Interviewer: An arginine projects from a helix in the middle of this site, with hydrophobic strand residues and a glycine-rich loop nearby. The target is an HTH asnC-type domain-containing protein from an uncultured Chloroflexota bacterium, and the binder is a nanobody, numbered sequentially.

Target sequence: MSSALTPAPPLEPTPAKPRVLDERDARVLALLRERGAAPVMDVAKAIGVNPPAARAALSRLRLRGLVFLAGTAPRGARWGEGGPAVIWEAVPQESE

Starting nanobody: EVQLVESGGGLVQAGGSLRLSCVASGIAVEDTALAWYRQPPGNERDWVATIFEELIEYADSVKGRFTVSRDNAKNTLYLQMNSLEPEDTATYYCWDEDYGIWGQGTLVTVSS

Structure prediction before any mutation:
């Protein structure tokens, strides 16, 4: 019954990626949990990286289901000046 | 460096349609939040629309008439404007959220 060849496991789902976040992604997630929803520019400033690096971290966290796009909001005094920005928010932790 | 170049503006009669293009360089349009703004003559810039991945939002004044889209292969953002009204007369700008970069603008004039 068993094949003589061991086929490669299916790609989906694969356990190739452990749940451990890299350092930058963990810092971004913690920032959002501590300070609330924010645009990329505010995340970048708070953790000291350029905006594309912050967006890449946010996108990785989103792929893991840890953050989501909360829509757009005016930049106002809370999120800075200018028109609407894309707002990122941490998925609420399930605490018991 | 990140640059945005708008094109496609011109003179169009009310009720007409026009499609604007914003060609990006130095950044991929699918990797950043992009927006359209417009500046009517003698007025401030007003937000028109924002797109990032599946998130697309429009100002109330253009909902149902304007559609934003991307062509990733051409690294281009589009604004399809239908049912144009004289109040849509403005210089239209593309804007990148990550660096806060504006294009040079493209003029749209809607005649009655």
């Amino acid at each position: 019954m068993s094949s003589a060849l061991t086929p490669a496991p299916p790609l989906e789902p694969t356990p190739a990626k452990p749940r451990v976040l890299d350092e930058r992604d963990a810092r971004v997630l913690a920032l959002l949990r501590e300070r609330g929803a924010a645009p990329v520019m505010d995340v970048a400033k708070a953790i000291g990286v350029n905006p594309p690096a912050a967006r890449a971290a946010l996108s990785r966290l989103r792929l893991r289901g840890l953050v989501f796009l909360a829509g757009t909001a005016p930049r106002g005094a809370r999120w800075g000046e200018g028109g609407p920005a894309v707002i990122w928010e941490a998925v609420p932790q399930e605490s018991e | 460096e990140v640059q945005l170049v708008e094109s496609g503006g011109g003179l169009v009669q009310a009720g007409g349609s026009l499609r604007l293009s914003c060609v990006a360089s130095g950044i991929a349009v699918e990797d950043t939040a992009l927006a359209w703004y417009r500046q009517p003559p003698g007025n401030e810039r007003d937000w028109v629309a924002t797109i990032f991945e599946e998130l697309i939002e429009y100002a109330d004044s253009v909902k149902g008439r304007f559609t934003v889209s991307r062509d990733n292969a051409k690294n281009t953002l589009y604004l399809q404007m239908n049912s144009l009204e004289p109040e849509d007369t403005a210089t239209y700008y593309c804007w990148d959220e990550d660096y806060g970069i504006w294009g040079q603008g493209t003029l749209v004039t809607v005649s009655s």

What kind of evidence is there?

Designer: Every structure is computed and every outcome is a score of a predicted interface, with nothing confirmed by experiment.

Interviewer: The first trial is A33R, in the binder's CDR1. What happens?

Designer: The alanine rests against target V86. The change is predicted to weaken binding, and no reliable pose emerges. Arginine may be hard to accommodate among these particular neighbours.

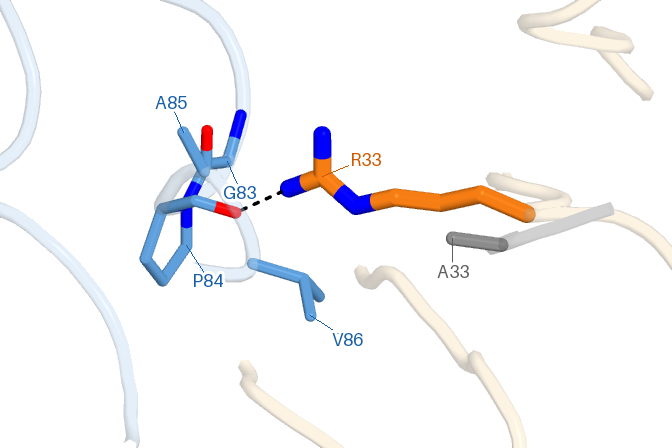
A33R beside target G83, P84, A85 and V86, with the old side chain gray, the new one orange and target residues blue. Dashes in these pictures mark polar contacts in a single prediction; only those that persist from model to model count as bonds in the text.

Interviewer: What about E54Y+E57D+E97D?

Designer: Binder E54 pairs with target R62, E57 hydrogen-bonds to T72, and E97 pairs with R75 while touching A85 and V86. The variant is inferior by the score, and its placement is uncertain. Removing one acid and shortening the others could disrupt those polar links, but no single change can be blamed.

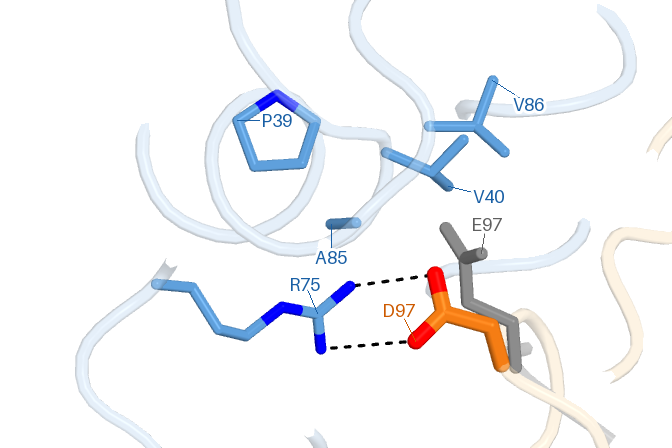
E97D near target V40, R75, A85 and V86.

Interviewer: And E97Y alone, in CDR3?

Designer: That replaces the glutamate holding target R75 and the V86 backbone. Predicted binding weakens, with no dependable pose. Tyrosine gives up the charge and adds a rigid ring, which may fit poorly.

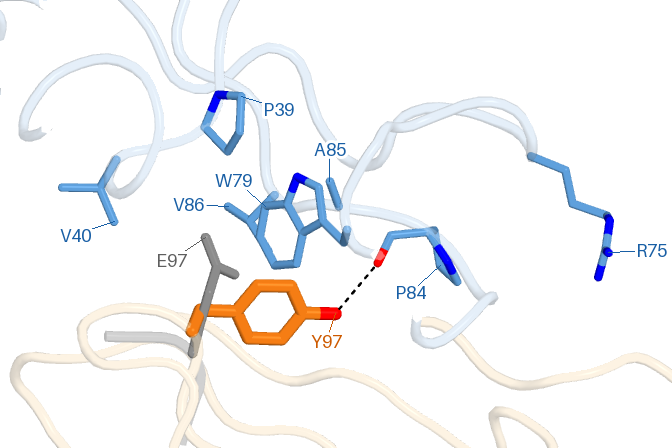
E97Y near target R75, W79, A85 and V86.

Interviewer: How does L55F fare, in CDR2?

Designer: Binder L55 lies against target G71 and V86. Phenylalanine is inferior by the score, and the model cannot place the binder with confidence. Perhaps the ring is awkward alongside the binder's F52, which also touches V86.

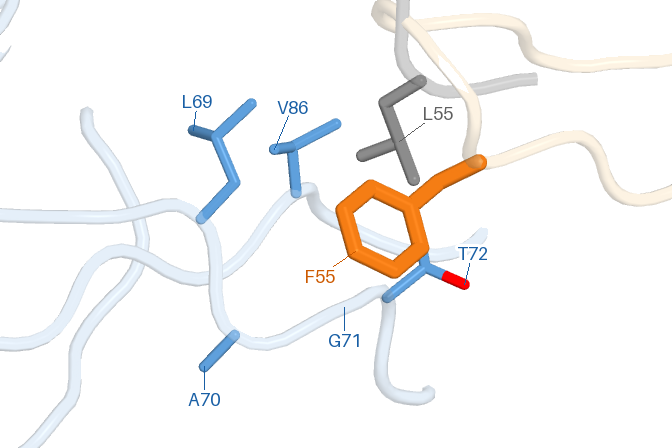
L55F beside target L69, G71, T72 and V86.

Interviewer: Then A28D+F52E+L55F?

Designer: Binder A28 has no lasting contact, F52 lies on target R55, L69, V86 and W88, and L55 touches G71 and V86. The combination is predicted to strengthen binding and becomes the current lead. E52 forms a salt bridge with R55, the central arginine, and a hydrogen bond to W88, while F55 also reaches T72. Binder E53 gains target S59, L69 and W88, and D28 stays free. Since L55F alone scores lower, I infer that its companions matter, probably the acid facing R55.

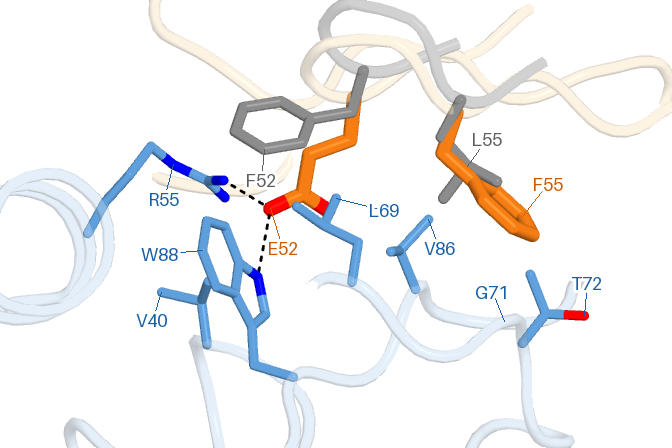
F52E+L55F among target R55, L69, G71, T72, V86 and W88.

Interviewer: What does F55L+Y99S+G100L do to that lead?

Designer: Binder F55 covers target G71, T72 and V86, Y99 leans on P52, and G100 grazes W79. The score is about level, so the lead stays. L55 lets go of T72, S99 has no regular partner, and L100 only brushes M41 and E81. Neither ring seems essential here, though opposing effects could cancel.

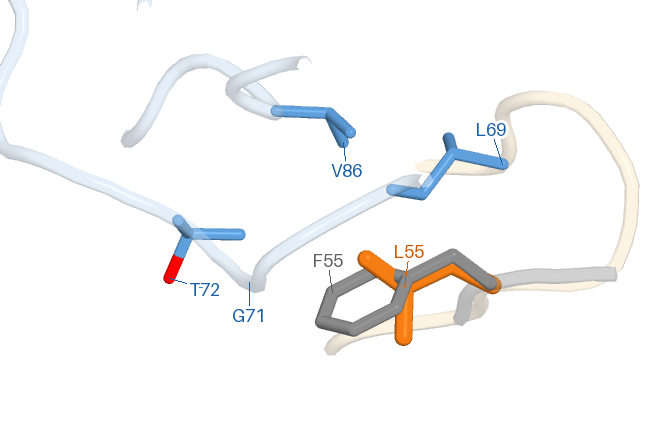
F55L beside target L69, G71, T72 and V86.

Interviewer: And D31E+E52L+F55L?

Designer: Binder D31 skims target R55, E52 pairs with it and bonds to W88, and F55 spans G71, T72 and V86. This set is predicted to weaken binding. E31 gains a salt bridge to R55, but L52 keeps only nonpolar contacts, L55 loses T72, and binder E53 loses S59 and W88. An acid at 31 apparently cannot replace one at 52, though the changes are not separated.

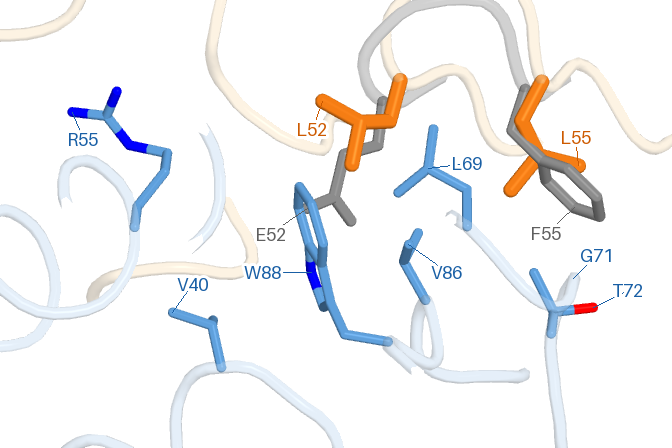
E52L+F55L among target R55, L69, T72, V86 and W88.

Interviewer: What comes of D98G?

Designer: This CDR3 aspartate sits against target P51 and P52 and pairs with R55. Glycine is far inferior by the score, leaving no trustworthy pose. It removes both charge and packing and loosens the loop, so the aspartate is probably an anchor.

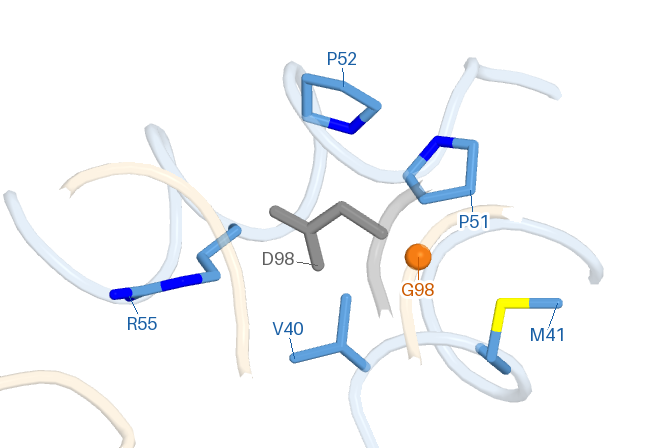
D98G near target P51, P52 and R55.

Interviewer: Next door, E97L?

Designer: In the current lead, binder E97 touches target M41 and pairs with R75. Leucine is predicted to strengthen binding greatly, and is carried forward. It meets target G82, and framework residues Y37 and W47 gain hydrogen bonds to that glycine's backbone, although binder E52 loses W88 and E53 loses S59. Leucine may let the glycine-rich loop settle against the framework in a way the bulkier tyrosine does not.

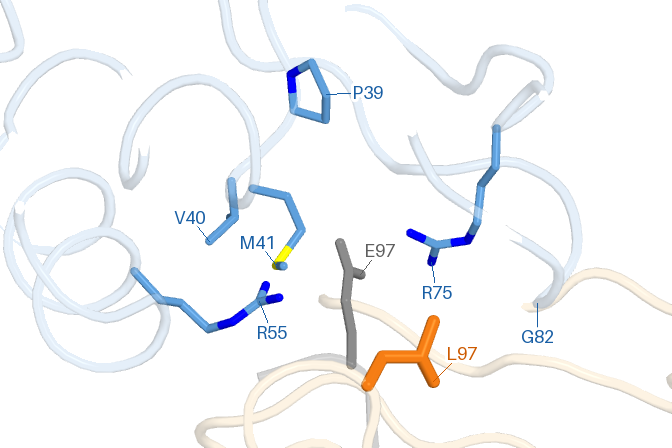
E97L near target M41, R75 and G82.

Interviewer: How about F55V+D98I+Y99H?

Designer: Binder F55 now covers target L69, G71, T72 and V86, D98 holds P51, P52 and R55, and Y99 touches P52. Predicted binding weakens sharply, and the pose is unresolved. Losing the acid at 98 is a likely cause, as with glycine, but the smaller valine or the histidine could contribute.

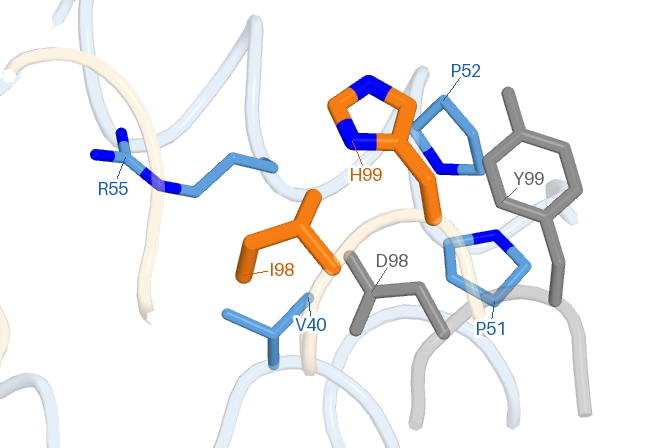
D98I+Y99H near target P51, P52 and R55.

Interviewer: E54D+E57D+D98E keeps every charge. What is the result?

Designer: Binder E54 meets target R62 and L69, E57 meets T72 and P84, and D98 meets R55 and the helix prolines. By the score the variant is much inferior, with no convincing placement. Each acid changes length by one carbon, so reach appears to matter as well as charge, at one position at least.

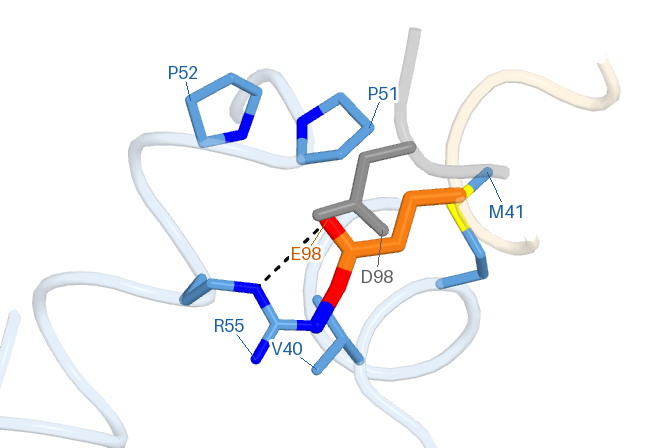
D98E near target M41, P51, P52 and R55.

Interviewer: What about A33R+E57V+L97E?

Designer: Binder A33 just grazes target R55, E57 bonds to T72 and touches P84, and L97 rests on G82. The trio is superior by the score and becomes the current lead. R33 hydrogen-bonds to the backbone of target G82, G83 and P84 and lies against A85. V57 keeps P84, and E97 regains R75 as binder E52 releases it. That acid may offset the repulsion between binder R33 and target R75. Yet A33R scores lower in the starting design, which also has E97, so its value presumably depends on the CDR2 changes too.

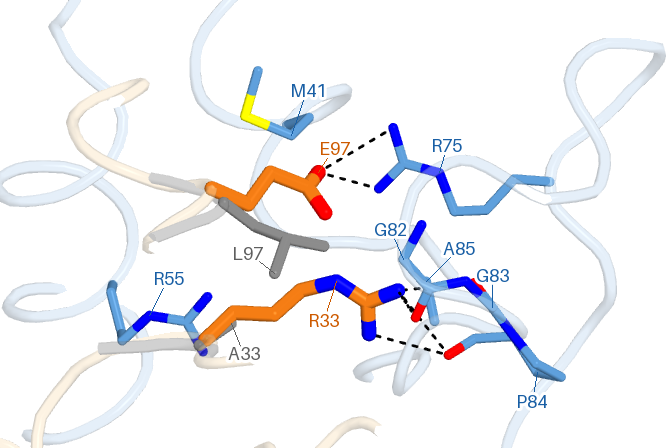
A33R+L97E near target R75, G82, G83, P84 and A85.

Interviewer: Then R33L+E53F+V57F?

Designer: Binder R33 grips the target loop's backbone, E53 pairs with R55 and R62 beside L69, V86 and W88, and V57 touches P84. The prediction is much weaker binding. The pose moves: L33 meets V86, F53 meets R55, S59 and W88, and F57 meets L69, T72 and V86, while binder W47 and T50 lose their bonds to G82. The added hydrophobic contact seemingly cannot repay the lost salt bridges and backbone bonds.

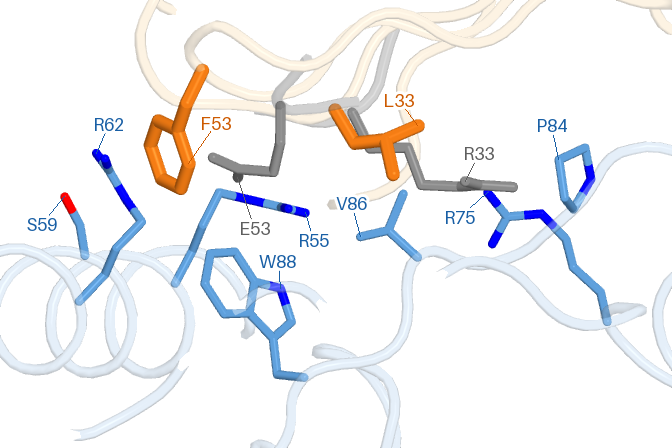
E53F+R33L near target R55, R62, P84, V86 and W88.

Interviewer: And V29I, in CDR1?

Designer: The valine makes no persistent contact with the target. Predicted binding is essentially unchanged, and the lead stands. Isoleucine also stays clear, which probably explains the indifference.

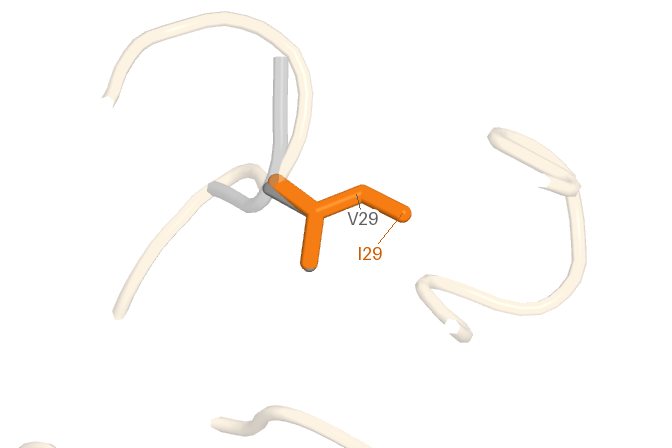
V29I, with no target residue close enough to draw.

Interviewer: What happens with F55G+E97P+D98W?

Designer: Binder F55 covers the target strand from L69 to T72, E97 pairs with R75, and D98 pairs with R55 beside the prolines. This is far inferior by the score, and no credible pose results. It strips a hydrophobic contact and both acids, and proline may distort CDR3, so the causes cannot be untangled.

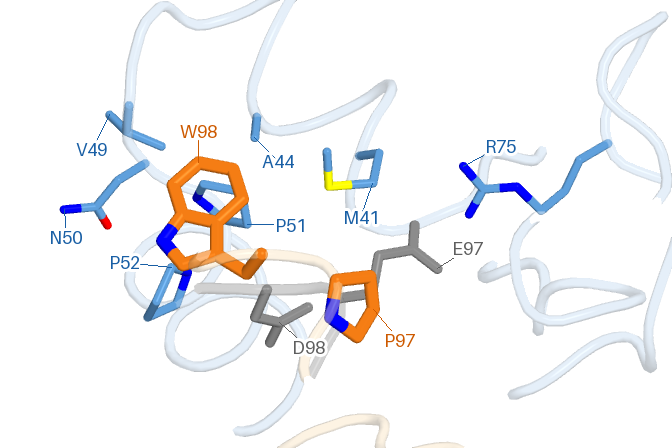
D98W+E97P laid onto the earlier design's pose, near target M41, P51, P52 and R75.

Interviewer: And T32E+F55Q+E97Y?

Designer: Binder T32 brushes target R55, F55 lies over L69, G71, T72 and V86, and E97 pairs with R75. A large weakening of binding is predicted, with the pose in doubt. Glutamine may suit that hydrophobic patch poorly, and tyrosine at 97 already scores lower on its own in the starting design. The part played by E32 is unknown.

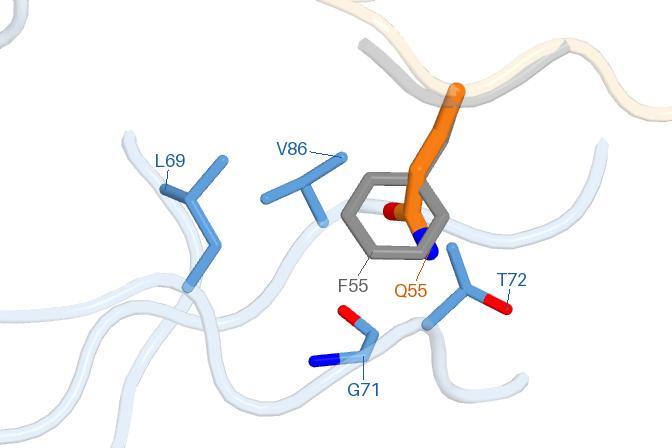
F55Q laid onto the earlier design's pose, near target L69, G71, T72 and V86.

Interviewer: Which design comes out best overall?

Designer: The one carrying A28D+A33R+F52E+L55F+E57V, with glutamate restored at 97. It is far superior to the start by the score, and its interface is confidently predicted.

Final nanobody: EVQLVESGGGLVQAGGSLRLSCVASGIDVEDTRLAWYRQPPGNERDWVATIEEEFIVYADSVKGRFTVSRDNAKNTLYLQMNSLEPEDTATYYCWDEDYGIWGQGTLVTVSS

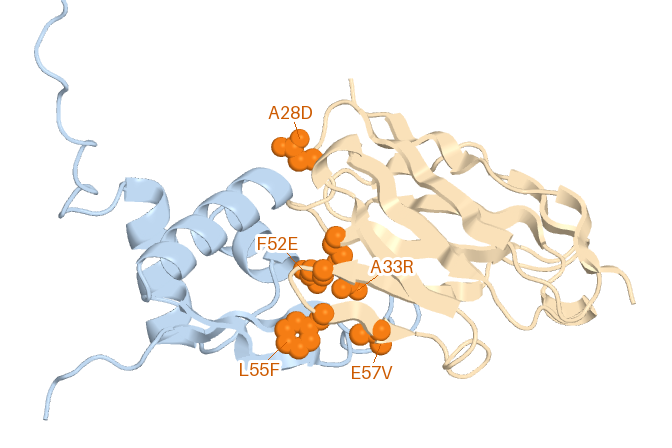
The whole final complex, with the target pale blue, the binder pale orange and side chains that differ from the start as orange spheres.

Interviewer: So what does this target want from a binder?

Designer: The predictions favor acids facing its arginines: binder E52, E53 and D98 around target R55, and E53 and E54 at R62. Aspartate at 98 has the most direct support. They favor phenylalanine, or perhaps leucine, at binder 55 over target G71 and V86, and accept valine at 57 against P84. The target's G82 to P84 backbone takes hydrogen bonds from binder R33, Y37, W47 and T50. Position 97 depends on context, with leucine favored beside A33 and glutamate, paired with target R75, in the best design.

They disfavor tyrosine at 97, losing the acid at 98, and the tested combinations that resize several acids, replace polar anchors with hydrophobes, or make 55 small or polar. R33 and F55 are favored only with suitable neighbours, since each scores lower when added alone to the starting design.